Student: The target is a lipocalin/cytosolic fatty-acid binding domain-containing protein from Lacertinae.

Target sequence: MKFWVTGLGLAFLYAAHAMRYDFKKCDPNKQFPKTWYTQIFATNSTLLSDYLDGMSMVAANLTITKDGNFNVSSTLPTPYGCLKMDMAFTKGKDGMYTCNSEWGKGVVLDGVTDCKSYCVVTAAHTRDGVMSVYLTLYGIAKIPTRESKQIFAKQFAKMGLEEKYLVQFPPEVACAD

Starting minibinder: MRRRPPTRSYRRFFNIGGIRYRLEPYDNDDPEDADEFFRAIFNDEDLKKRLEAYAIALFPLAGLL

Structure prediction before any mutation:
């Protein structure tokens, strides 16, 4: 079955490739932090927006493996207990890390970071032919700095995202240690 | 000598949406309880959507390296 969004999907993928060449990447040999907290999350996805109230702050632990691949791990709170998650990334043909899953394909579109205290990252995710965008603020502390929140707010406004689909997580990690 | 056998985390990975998950605390000695737990997770559509949302919230960090 074809969905109505094929034209938008192609335009978005084209923009993703152009933005990949235009945004800053961090050098892990220059003190890039290994642990980041999810501080604020926003989306235009109607499929996932109903589940935002069940999410909480998590710590993202970053590892670069010996073969140059990249791993993100976190421990997620669930009604069934704490669930350890591991995401492995390999470099794609376009030089971008991708994570393919049953939930579709995710692509990073843009990032604003000082590579040491905050990251504001724009991503797209396509599932069942429907593309959604996501904006996330990460920080090395559980409470965002005023500066990083202002950077997030600027990008949030630029993307035309709605306040009802924005969550600032309480500064608590339920599945710590 | 300890009475609890060591539990290796890698033997209890479960794949959901191509992403690996495991229980924490990992020290679950009853395999029937583990099977029941993961059966409940895979039948919980709300939880699967929240796991998807967490994965989407976490993967973008890779794009900055």
């Amino acid at each position: 079955m074809k969905f109505w969004v094929t034209g938008l999907g192609l335009a978005f993928l084209y923009a993703a490739h152009a933005m990949r060449y235009d945004f800053k990447k961090c050098d892990p040999n220059k003190q890039f932090p290994k642990t980041w907290y999810t501080q604020i999350f926003a989306t235009n996805s109607t499929l996932l927006s109903d589940y935002l109230d069940g999410m909480s702050m998590v710590a993202a632990n970053l590892t670069i493996t010996k073969d140059g691949n990249f791993n993100v791990s976190s421990t997620l709170p669930t009604p069934y207990g704490c669930l350890k998650m591991d995401m492995a990334f390999t470099k794609g043909k376009d030089g971008m890390y991708t994570c393919n899953s049953e939930w579709g394909k995710g692509v990073v579109l843009d990032g604003v970071t000082d590579c040491k205290s905050y990251c504001v990252v724009t991503a797209a995710h396509t599932r069942d032919g429907v593309m959604s965008v996501y904006l996330t603020l990460y920080g090395i502390a559980k409470i965002p700095t005023r500066e990083s929140k202002q950077i997030f707010a600027k990008q949030f406004a630029k993307m035309g995202l709605e306040e009802k689909y924005l969550v600032q997580f309480p500064p608590e990690v339920a599945c710590a240690d | 000598m300890r009475r609890r056998p060591p539990t290796r985390s890698y033997r209890r990975f479960f794949n959901i949406g191509g992403i690996r998950y495991r229980l924490e605390p990992y020290d679950n000695d009853d395999p029937e309880d583990a099977d029941e737990f993961f059966r409940a997770i895979f039948n919980d559509e709300d939880l699967k959507k929240r796991l998807e949302a967490y994965a989407i919230a976490l993967f973008p960090l890779a794009g900055l390296l």

Tutor: All structures and binding outcomes here are computed predictions, not measurements.

Student: Would I regret ordering p.Arg20His?

Tutor: Not really; predicted binding is unchanged. This binder strand position hydrogen-bonds to target Asp86 backbone to backbone, which histidine does just as arginine does. Arg20 stays.

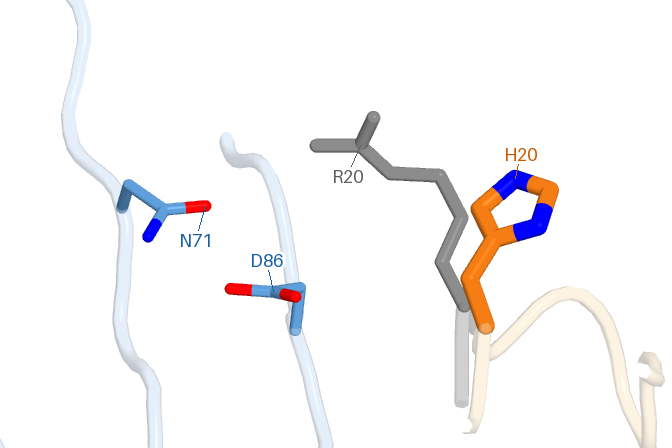
Close-up of p.Arg20His near Asn71 and Asp86, with the old side chain gray, the new one orange and target residues blue. Only one of the repeated predictions is pictured each time, with dashes for its possible hydrogen bonds; only those that persist from model to model count as bonds in the text.

Student: Does p.Arg20Lys compromise binding relative to the parent sequence?

Tutor: No, it is predicted to match it. The same backbone bond survives, suggesting that the side chain matters little here. The parent sequence stands.

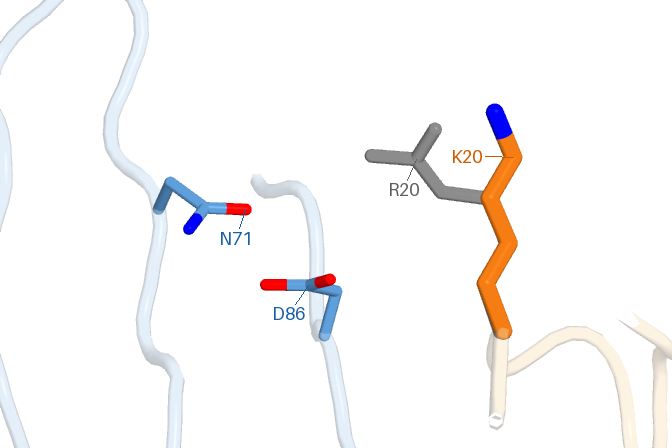
Position of p.Arg20Lys beside target Asn71 and Asp86.

Student: Does p.Arg22Ile improve affinity?

Tutor: No, computed affinity is steady, so Arg22 stays. Isoleucine keeps the strand's backbone bond to target Lys84 and removes a like-charge pairing with it. However, side-chain contact is lost and binder Arg11 now lies near that lysine, perhaps cancelling any benefit.

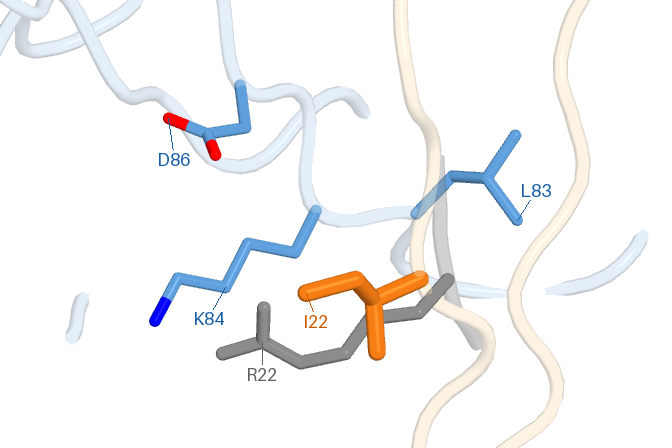
View of p.Arg22Ile with target Leu83, Lys84 and Asp86.

Student: Is p.Ala53Leu a favourable change?

Tutor: Yes, it is predicted to be favourable. On the binder's third helix, alanine touches only target Met55, while leucine also reaches Phe41, Leu48, Tyr51 and Leu52. The larger nonpolar side chain probably fills an underused hydrophobic pocket. This becomes the parent sequence.

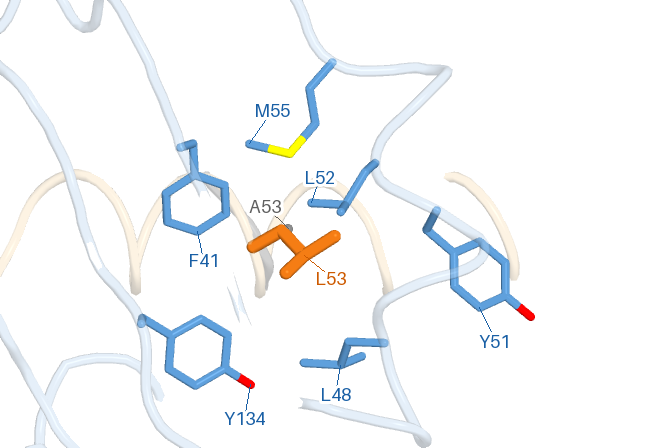
Close-up of p.Ala53Leu among target Phe41, Leu48, Tyr51, Leu52 and Met55.

Student: What is your verdict on p.Pro60Val: help, hindrance or neither?

Tutor: A hindrance, in the predictions. Valine meets target Val121 and Ala123 as proline does, so the local contacts don't explain it. Elsewhere, contacts shift, with binder Ile16 losing target Trp103 and binder Ala55 losing target Met87. Proline may shape the third helix to suit this site, and it stays.

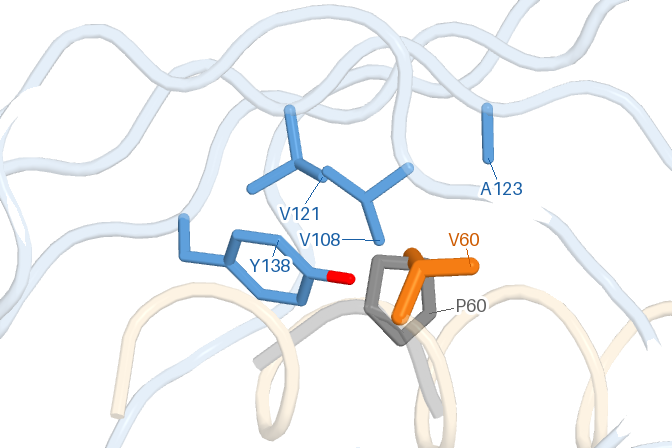
Position of p.Pro60Val near target Val108, Val121, Ala123 and Tyr138.

Student: Is the p.Arg50Met variant's binding stronger or weaker?

Tutor: Neither; it is modelled as about equal. Arginine, on the third helix, lies against target Tyr51 and Gly54, hydrogen-bonds to the Tyr51 backbone and forms a salt bridge with Asp53. Methionine keeps only the Gly54 contact, while binder Asp46 gains a hydrogen bond to Tyr51. Arginine's polar links seem dispensable, but the change is not kept.

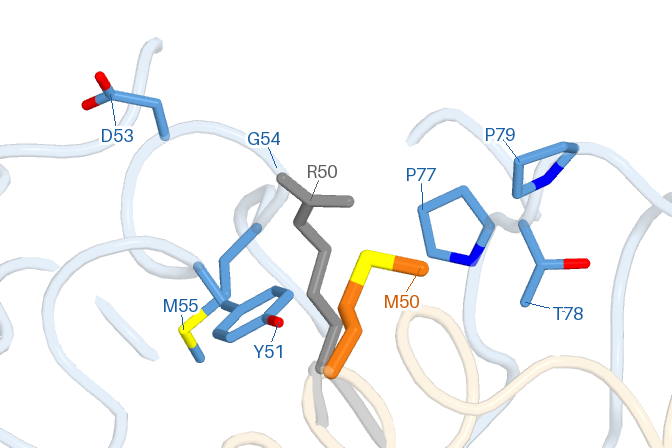
View of p.Arg50Met beside target Tyr51, Asp53 and Gly54.

Student: Would I regret ordering p.Tyr21Phe + p.Phe37Arg?

Tutor: No, the pair improves predicted binding and joins the parent sequence. On the strand, Phe21 keeps tyrosine's contacts with target Leu83 and Met85 and adds Trp103; shedding the hydroxyl may suit that nonpolar patch. On the second helix, Phe37 has no steady partner in the parent sequence, whereas Arg37 rests against target Tyr80 and hydrogen-bonds to its backbone. Either change, or both, could be responsible.

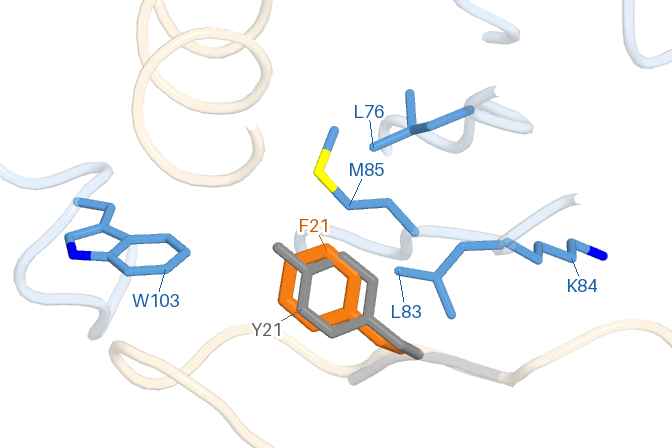
Close-up of p.Tyr21Phe with target Leu83, Met85 and Trp103.

Student: Does p.Ala57Gln compromise binding?

Tutor: No, the prediction matches the parent sequence. Glutamine retains this third-helix position's contact with target Phe41 and its backbone hydrogen bond to Tyr138, and also reaches Thr38. There seems to be room for it but no reward, so Ala57 stays.

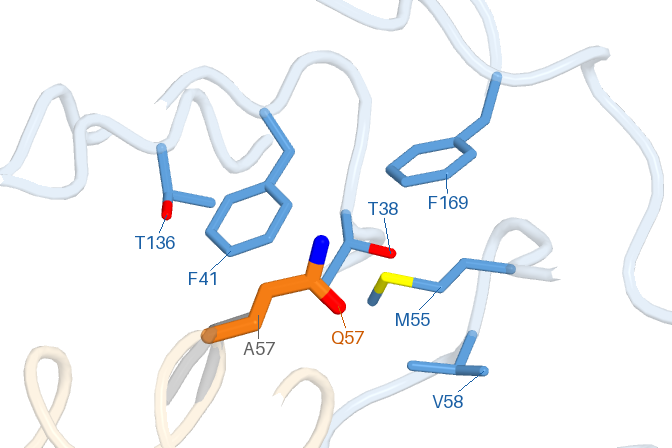
Position of p.Ala57Gln near target Thr38 and Phe41.

Student: Does p.Arg50His + p.Leu61Glu improve affinity?

Tutor: No, predicted affinity drops sharply, and both are discarded. His50 keeps arginine's links to target Tyr51 and Gly54 but loses the Asp53 salt bridge. Further along the helix, Leu61 nestles against target Trp36 and Tyr138, while glutamate retains only Tyr138. Burying a charge among nonpolar groups is costly, and methionine at 50 loses the same salt bridge harmlessly. That makes Glu61 the likelier cause, though this trial does not isolate it.

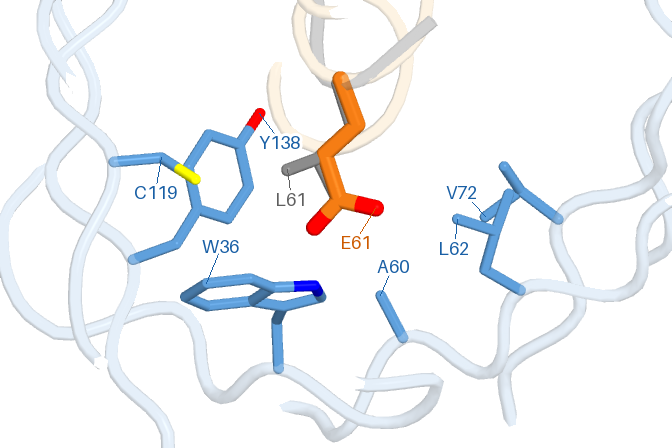
View of p.Leu61Glu among target Trp36, Leu62, Val72 and Tyr138.

Student: Is p.Ile16Leu a favourable change?

Tutor: Yes, it is favourable in the predictions, and is carried forward. Both residues touch target Trp103 from the binder's first strand. With leucine, neighbouring binder Gly17 trades a hydrogen bond to target Ser101 for one to the Trp103 backbone. Moving the side-chain branch away from the backbone may let this loop settle better.

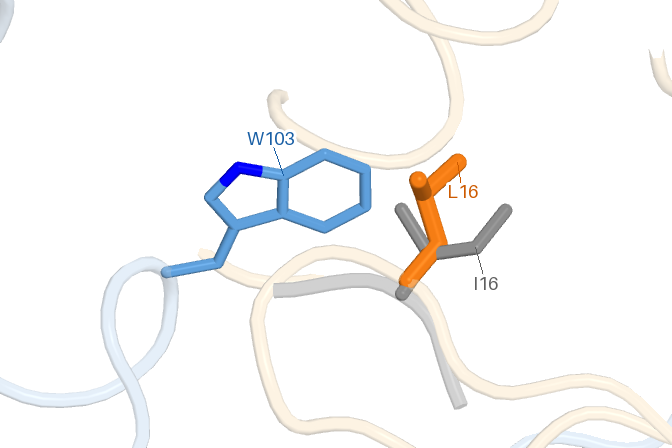
Close-up of p.Ile16Leu against target Trp103.

Student: Is p.Ile56Phe a help, a hindrance or neither?

Tutor: Neither, as modelled. From the third helix, phenylalanine keeps isoleucine's contacts with target His125 and Tyr134 and adds Leu48 and Trp103. Binder Lys49 and Glu52 no longer lean on target Arg127, however, which may offset the gain. Ile56 stays.

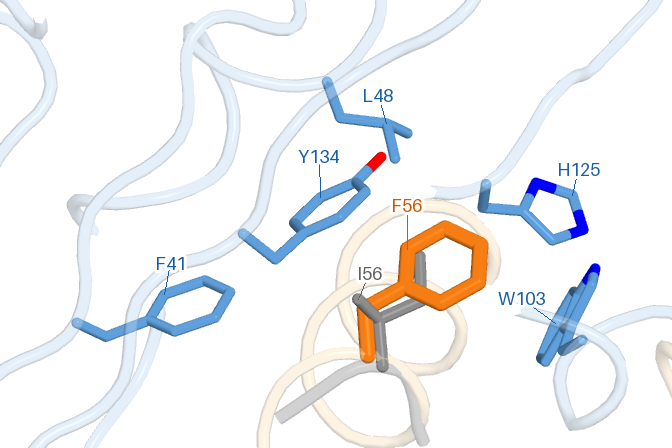
Position of p.Ile56Phe among target Leu48, Trp103, His125 and Tyr134.

Student: Does p.Gly17Ser make binding stronger or weaker?

Tutor: Neither; the predictions are about equal. Glycine bonds to the backbone of target Glu102 and Trp103. Serine instead touches Trp103 and bonds through its backbone to Ser101. It looks like an even exchange, and Gly17 remains.

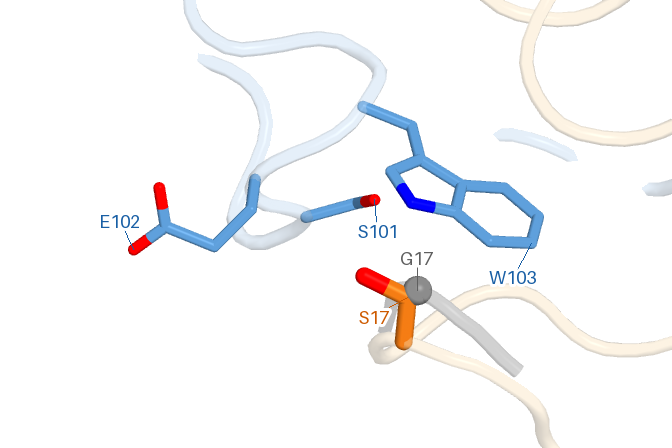
View of p.Gly17Ser beside target Ser101, Glu102 and Trp103.

Student: Would I regret ordering p.Ala55Phe?

Tutor: Not really; computed binding is unchanged. Like alanine, phenylalanine meets target Met87 and Trp103 from the third helix, and it adds Ser101. But binder Gly17 and Leu51 lose their links to Trp103, so the ring may merely displace other contacts. Ala55 stays.

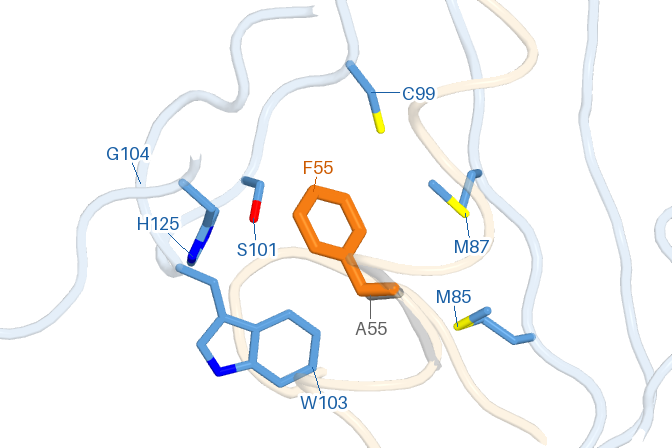
Close-up of p.Ala55Phe near target Met87, Ser101 and Trp103.

Student: Does p.Lys49Ala compromise binding?

Tutor: No, it is expected to match the parent sequence. Lysine, early in the third helix, touches target Leu48, Tyr51 and the similarly charged Arg127. Alanine keeps only Tyr51, so lost packing may balance relieved repulsion. Lys49 stays.

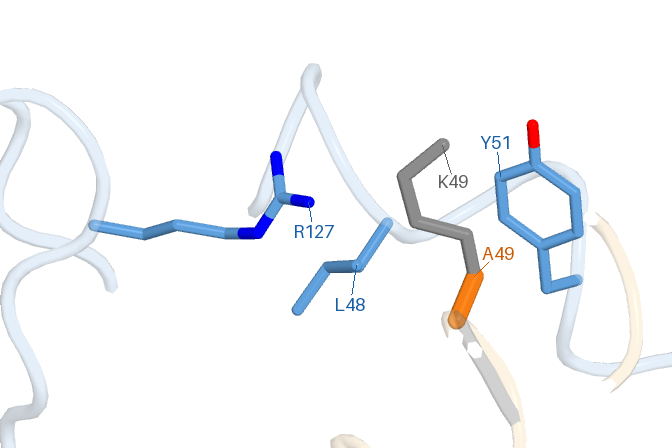
Position of p.Lys49Ala near target Leu48, Tyr51 and Arg127.

Student: Does p.Gly63Met improve affinity?

Tutor: No, predicted affinity holds steady. Near the end of the third helix, glycine only grazes target Phe23, Lys25 and Val108, while methionine settles against Phe89, Thr98 and Val108. Meanwhile binder Phe59 loses target His125 and binder Leu64 loses target Thr113, possibly cancelling the gain. Gly63 is retained.

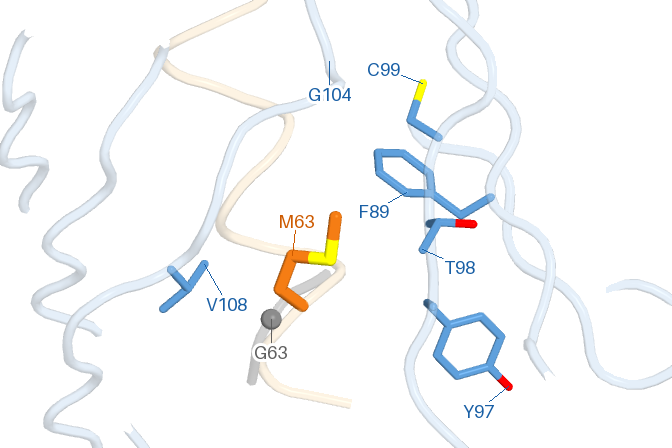
View of p.Gly63Met with target Phe89, Thr98 and Val108.

Student: Which design is best overall?

Tutor: The one carrying p.Ile16Leu + p.Tyr21Phe + p.Phe37Arg + p.Ala53Leu. It is predicted to bind far better than the start, with a confidently modelled interface.

Final sequence: MRRRPPTRSYRRFFNLGGIRFRLEPYDNDDPEDADERFRAIFNDEDLKKRLELYAIALFPLAGLL

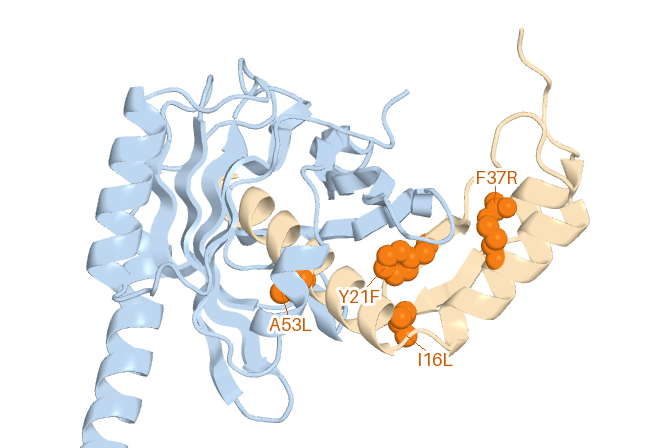
The whole final complex, with the target pale blue, the binder pale orange and side chains that differ from the start as orange spheres.

Student: What does this target want from a binder?

Tutor: The predictions favour a largely nonpolar helix in the target's hydrophobic cavity. Binder Leu53 fills the pocket by target Phe41 and Met55, Pro60 sits against target Val121 and Ala123, and Leu61 meets target Trp36 and Tyr138. Binder Tyr54, Phe59, Leu64 and Leu65 also make extensive contact, though no trial changes them.

Alongside, binder positions 20, 22 and 24 pair with the backbone of target Asp86, Lys84 and Cys82, and the side chains tried at 20 and 22 make little difference. Leucine is favoured at binder position 16, against target Trp103. Phe21 on the same nonpolar patch and Arg37 at target Tyr80 are supported only as a pair.

The predictions argue against valine in place of Pro60 and, less directly, a charge at 61. Extra bulk at 55, 56, 57 or 63 is tolerated but brings no predicted gain, so enlarging a side chain seems worthwhile only where it fills a pocket without costing other important contacts.